# Nanobody design against a bacterial ChrR-like cupin domain-containing protein

Target, a ChrR-like cupin domain-containing protein: MNAISVNVNDMKWSGASGYPTGTEEKVLSMGGGIAPRTTLLRLPPGWKMDSHSHRFTELHYVLEGQVESQGQKYPVGTFRVIPKGVDHGPFGSEAGAIVLVVWCSLAEEAD

Starting nanobody, numbered sequentially along the chain: QVQLQESGGGLVQAGGSLRLSCAASGSTLSNPDTGWYRQAPGKEREQVAGIYNKTSTLYADSVKGRFTISRDNDTVYLQMNSLKPEDTAVYYCAAVDPDPDHYGGWYDYWGQGTQVTVSS

All structures and effects on binding described here were computed, and none has been tested by experiment.

## The region around target Met30 and Gly18

Trial 1 changed binder leucine 58 to isoleucine in CDR2, and predicted affinity was essentially unchanged. Leucine had rested against target Met30, and isoleucine also reached target Ile4 and Val6. Either isomer suited this nonpolar patch, but the wider contact brought no advantage. The starting design remained the incumbent, the best design so far.

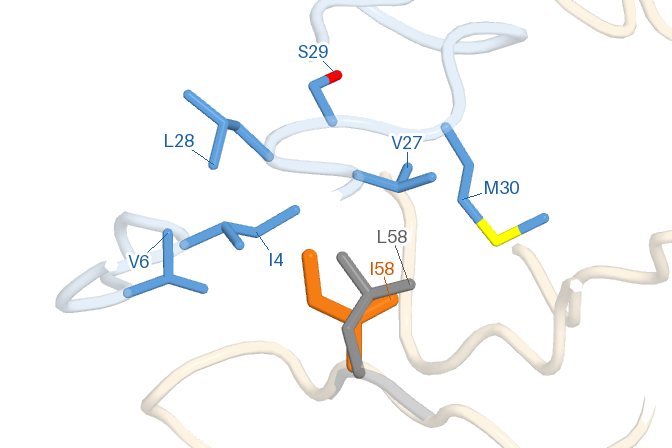
Leucine 58 to isoleucine near target Ile4, Val6 and Met30, with the old side chain gray, the new one orange and target residues blue. Each close-up shows one of several predicted models, with close polar atoms joined by dashes; the text follows the consensus of the predictions, so the two can differ.

In trial 2, changing binder proline 100 to glutamate made no appreciable difference to predicted binding and was not kept. This CDR3 proline had only grazed target Gly18, and glutamate found no lasting partner, although binder Tyr103 gained contact with target His54. Position 100 appeared peripheral to the interface.

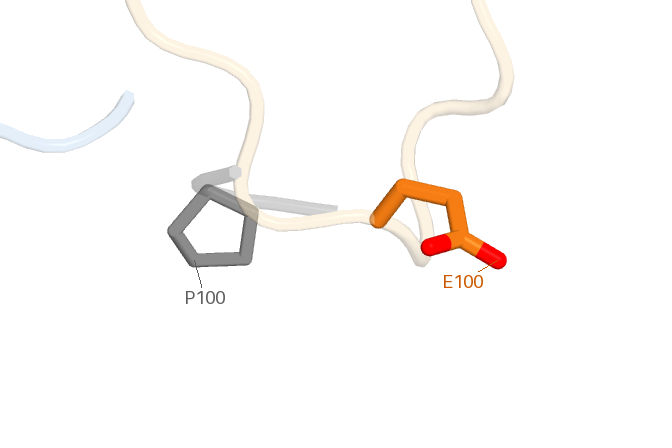
Proline 100 to glutamate, with the old binder superimposed on the new pose and no target residue near enough to draw.

Trial 3, binder threonine 34 to glycine in CDR1, scored level with the incumbent and was set aside. Both residues made only marginal contact with target Met30, suggesting that the threonine side chain had contributed little.

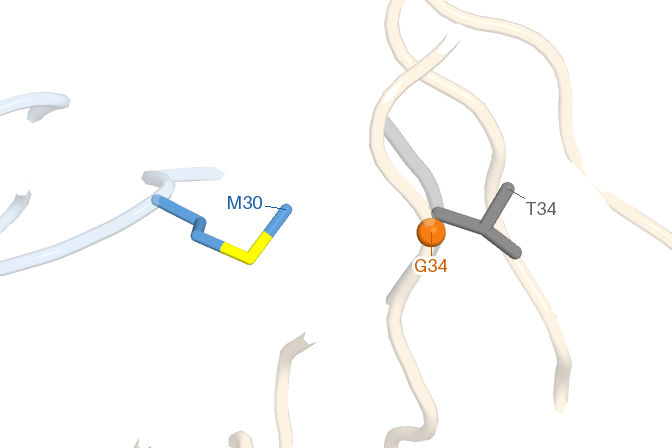
Threonine 34 to glycine beside target Met30.

## CDR3 and the neighboring binder strands

Trial 4 changed binder tryptophan 106 to phenylalanine, and predicted affinity rose. In CDR3, tryptophan had lain against target Gly32, Phe56 and Ser105. Phenylalanine kept Phe56 and met target Arg37 and Trp103, while its backbone formed a hydrogen bond to target Arg55. The smaller ring probably fitted better among these aromatic and arginine side chains. Elsewhere, binder Asp33 reached target Met30, binder Leu58 reached target Ile4, and binder Glu46 hydrogen-bonded to target Asn2. This design became the incumbent.

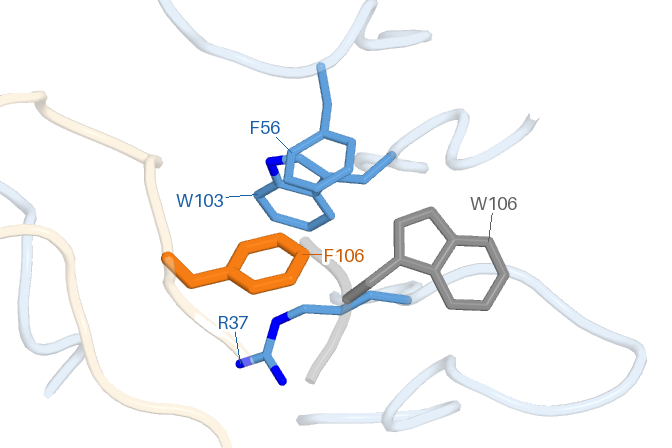
Tryptophan 106 to phenylalanine among target Arg37, Phe56 and Trp103, with the old binder superimposed on the new pose.

Changing binder glycine 35 to phenylalanine in trial 5 was predicted to destabilize the complex, and glycine stayed. The ring turned a glancing contact with target Met30 into a fuller one, but binder Asp33 lost Met30 and binder Tyr37 lost target Gly31. The added bulk may have crowded its neighbors away from this target loop.

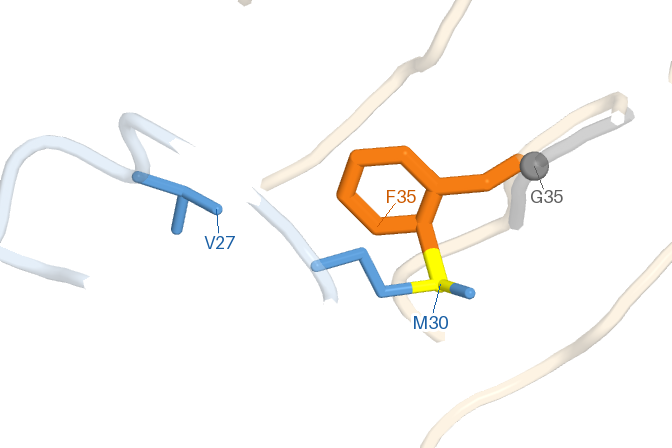
Glycine 35 to phenylalanine near target Val27 and Met30.

In trial 6, binder tyrosine 59 to valine left predicted affinity about where it was and was not adopted. The CDR2 tyrosine had brushed target Ile4, whereas valine made no consistent contact. Other exchanges may have offset each other: binder Tyr37 and Tyr52 gained target Met30 and binder Leu58 gained target Val6, while Tyr37 left target Gly33 and Tyr52 lost a hydrogen bond to the backbone of target Val27.

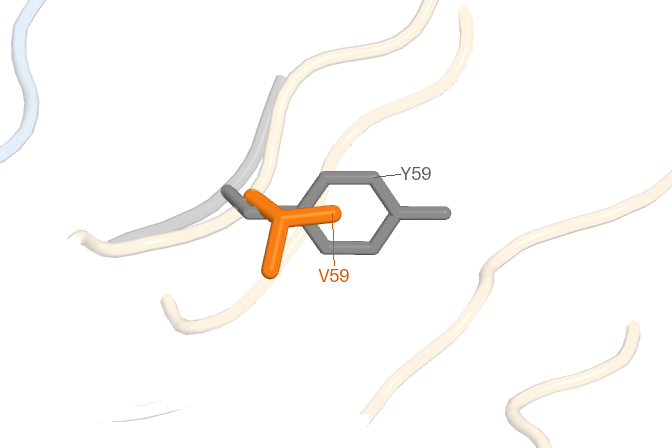
Tyrosine 59 to valine, with no target residue close enough to be shown.

Trial 7 combined binder aspartate 101 to glutamate with aspartate 108 to threonine, and the pair scored above the incumbent, replacing it. Neither CDR3 position held a steady target contact before or after; the starting salt bridge between binder Asp108 and target Arg55 had already lapsed. Binder Tyr52 gained contact with target Met30, but the contacts did not clearly explain the result, and neither change could be credited alone.

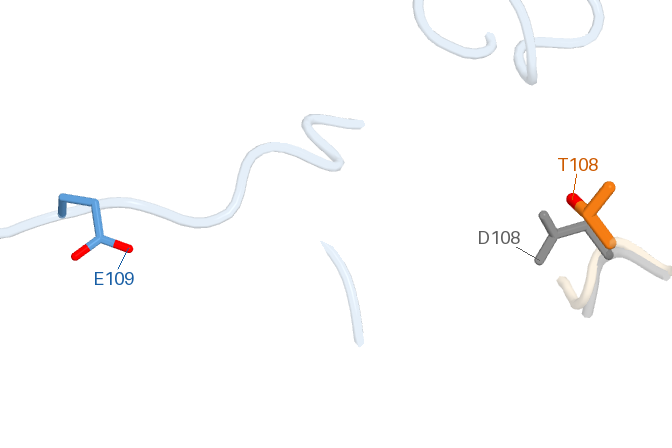
Aspartate 108 to threonine, with target Glu109 nearby.

Trial 8 changed binder aspartate 99 to leucine and tyrosine 103 to threonine, and predicted affinity fell. Asp99 had been in light contact with target Arg55, which leucine did not maintain. The tyrosine ring had spanned target Tyr19, Pro20, Met49 and His52, while threonine retained only His52. Binder His102 also lost target Ser53, binder Tyr107 lost Arg55, and the backbone of binder Gly104 lost its hydrogen bond to target Trp103. CDR3 seemed to have loosened broadly, though either change could have been responsible. Both were discarded.

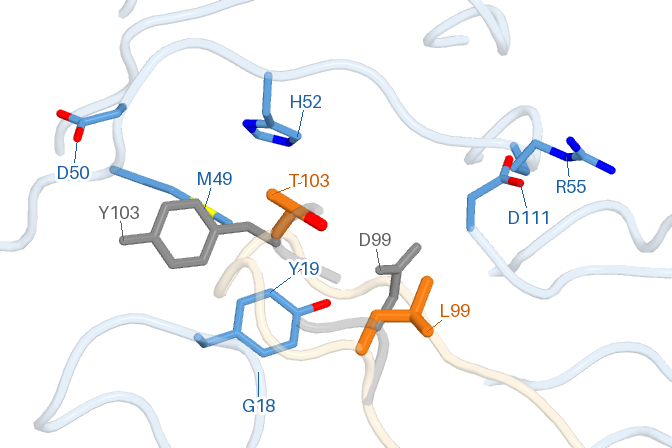
Tyrosine 103 to threonine and aspartate 99 to leucine, near target Tyr19, Met49, His52 and Arg55.

## Polar contacts and aromatic side chains of the CDRs

With binder asparagine 53 changed to leucine in trial 9, the design was predicted to bind worse and was dropped. The CDR2 asparagine had sat against target Ser14, whereas leucine only skimmed Ser14 and Gly15. A hydrocarbon side chain was probably a poor replacement for an amide beside this polar loop, since it could not form hydrogen bonds.

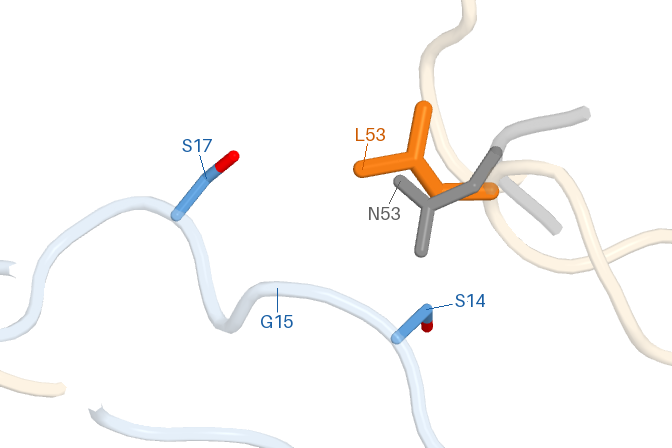
Asparagine 53 to leucine near target Ser14, Gly15 and Ser17.

Trial 10, binder glycine 50 to aspartate in CDR2, scored below the incumbent and was rejected. Glycine had made no stable contact, but aspartate pressed against target Met30 and the pose shifted. Binder Asp33 moved away from the like charge of target Glu25 but lost its salt bridge with target Arg37. Binder Tyr37 moved its hydrogen bond from the backbone of target Gly31 to that of Gly32. New contacts from binder Asn53 to target Ser14 and from binder Leu58 to target Val27 did not compensate. Placing a carboxylate against a nonpolar methionine was a plausible cause.

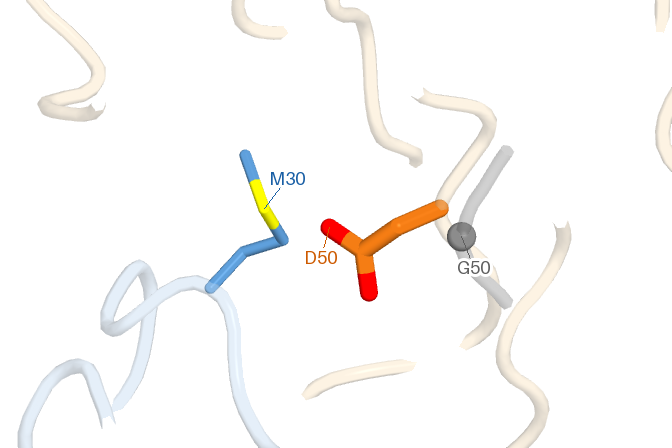
Glycine 50 to aspartate beside target Met30.

In trial 11, binder tyrosine 103 to serine was about neutral for predicted binding, and tyrosine was retained. The ring's broad contact gave way to faint ones with target Gly18, Met49, His52 and His54, and the backbone of binder Gly104 switched its hydrogen bond from target Trp103 to Tyr19. The ring was thus dispensable in this setting. Its loss alone was unlikely to explain trial 8, leaving Leu99, threonine specifically, or their combination as possible causes.

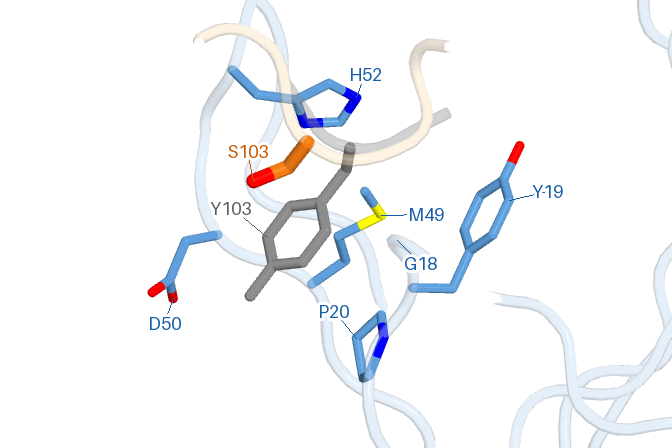
Tyrosine 103 to serine near target Gly18, Tyr19, Pro20, Met49 and His52.

Trial 12 paired binder aspartate 33 to tyrosine with tyrosine 52 to leucine, and predicted affinity decreased. In CDR1, Tyr33 replaced a like-charge encounter with target Glu25 by a hydrogen bond and reached target Val27, but gave up the salt bridge to target Arg37. Leu52 preserved the contacts with Val27 and target Met30, while binder His102 lost target Ser53. The missing salt bridge, also absent in trial 10, was a possible cause, but the smaller side chain at 52 could not be excluded. Neither change was kept.

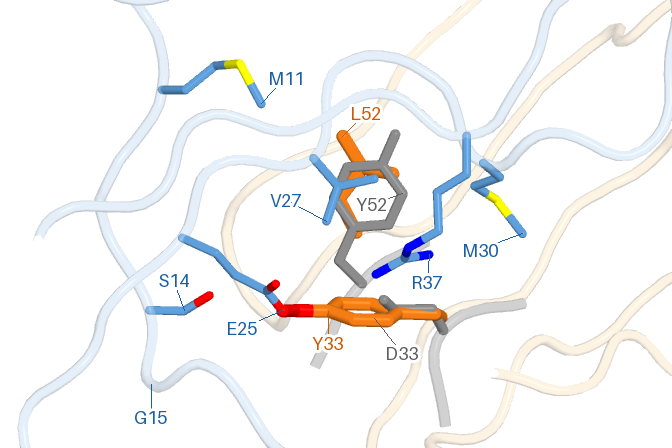
Aspartate 33 to tyrosine and tyrosine 52 to leucine, near target Glu25, Val27, Met30 and Arg37.

Trial 13 changed binder glycine 35 to proline and tyrosine 107 to phenylalanine, a combination predicted to destabilize the complex and not carried forward. Proline lay closer against target Met30 than glycine had, and Phe107 met target Arg55 as tyrosine had. Together with trial 5, this suggested that position 35 was best left small, although proline's backbone constraint or the lost hydroxyl at 107 might also have mattered.

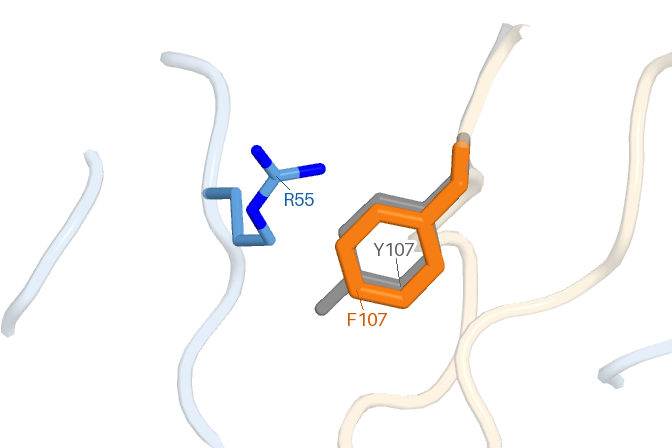
Tyrosine 107 to phenylalanine beside target Arg55.

## The target's N-terminal segment, Met30 and Arg55

Predicted affinity increased in trial 14, when binder leucine 58 was changed to valine, giving a new incumbent. Both side chains contacted target Ile4 and Val6. Binder Tyr37 lost target Gly31, binder Glu44 lost target Ile34, and binder Arg45 lost its hydrogen bond to the backbone of target Gly32. These losses did not explain the gain; a shorter nonpolar side chain may simply have fitted more easily.

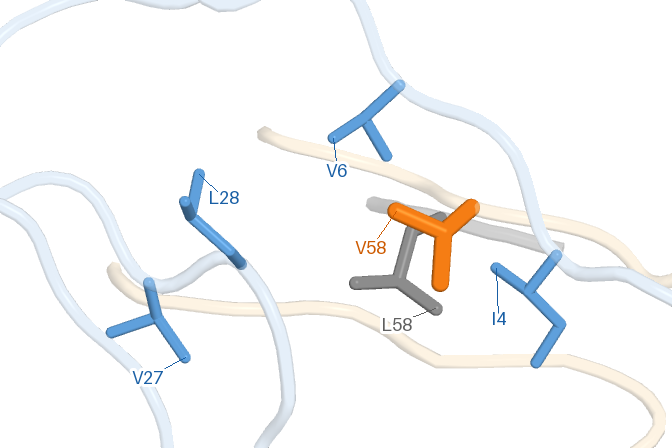
Leucine 58 to valine near target Ile4, Val6, Val27 and Leu28.

Trial 15, binder threonine 34 to valine, was predicted to stabilize the complex and was adopted. Contact with target Met30 stayed marginal. Binder Tyr37 and Arg45 gained target Ile34 and binder Val96 gained target Arg37, while Tyr37 lost target Gly32 and binder Leu29 lost target Ser17. Since glycine had been neutral here, the benefit probably came from valine's extra nonpolar bulk supporting nearby structure, more than from removing the hydroxyl.

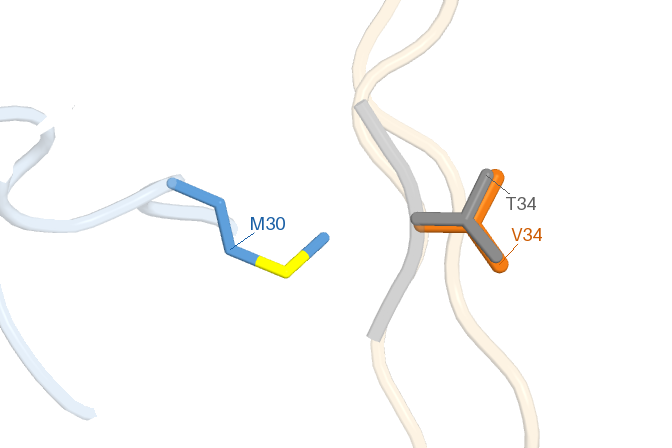
Threonine 34 to valine beside target Met30.

In trial 16, binder valine 58 to alanine scored about the same as the incumbent, so valine stayed. Alanine kept target Ile4 but no longer reached Val6. Binder Trp110 gained target Gly33, while binder Tyr37 and Arg45 lost target Ile34. Across the variants at 58, more contact did not mean higher predicted affinity.

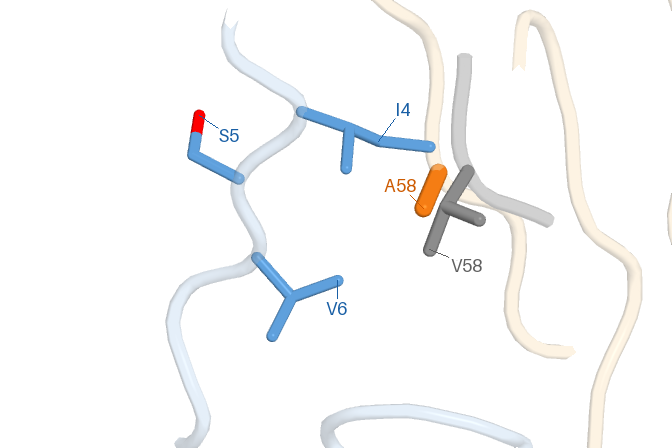
Valine 58 to alanine near target Ile4, Ser5 and Val6.

Trial 17 joined binder serine 56 to asparagine with glycine 105 to aspartate, and the design was predicted to bind better, becoming the incumbent. Neither old residue had held a persistent contact. In CDR2, Asn56 met target Met11 and hydrogen-bonded to the backbone of target Lys12. In CDR3, Asp105 settled against target His54 and Arg55 and hydrogen-bonded to the Arg55 backbone, a reasonable setting for an acidic group. Binder Tyr103 also gained target Gly18. Both changes offered plausible benefits, but their contributions were not separated.

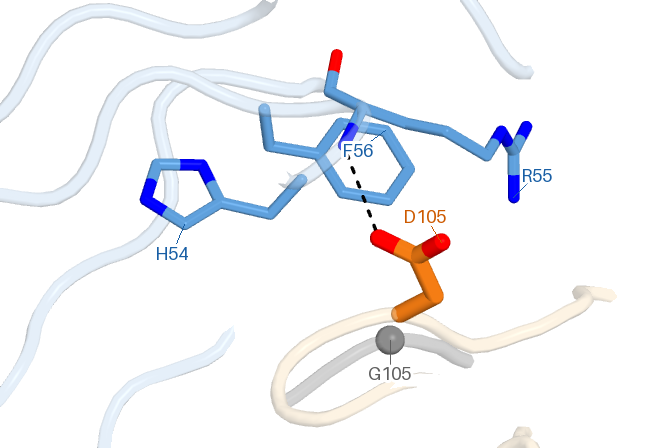
Glycine 105 to aspartate near target His54, Arg55 and Phe56.

## The interface as a whole

The best design came from trial 17 and carried Val34, Asn56, Val58, Glu101, Asp105, Phe106 and Thr108. It scored far above the starting nanobody, and its interface was predicted with confidence.

Final nanobody: QVQLQESGGGLVQAGGSLRLSCAASGSTLSNPDVGWYRQAPGKEREQVAGIYNKTNTVYADSVKGRFTISRDNDTVYLQMNSLKPEDTAVYYCAAVDPDPEHYGDFYTYWGQGTQVTVSS

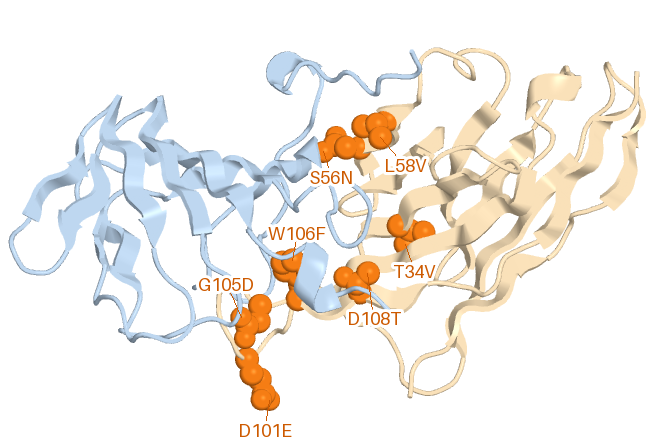
The final complex, with the target pale blue, the binder pale orange and the side chains that differ from the start shown as orange spheres.

The predictions favored phenylalanine over tryptophan at binder position 106, against target Arg37, Phe56 and Trp103, with backbone hydrogen bonds from binder 104 and 106 securing CDR3. They favored compact nonpolar residues at binder 34 and at 58, the latter facing target Ile4 and Val6. Binder Tyr37 and Tyr52 covered target Met30, and binder Glu46, Asp61 and Ser62 held the target's N-terminal segment through hydrogen bonds.

Among polar residues, the predictions favored keeping binder Asn53 beside target Ser14 and Glu25 and, less certainly, binder Asp33 paired with target Arg37. Asn56 and Asp105, which reached the target backbone, were supported only as a pair, as were Glu101 and Thr108. Binder positions 59, 100 and 103 each tolerated a very different residue. The changes to avoid, according to the predictions, were bulk at binder 35 and negative charge at 50, both against target Met30, and a hydrophobic side chain at 53 beside the target's polar loop.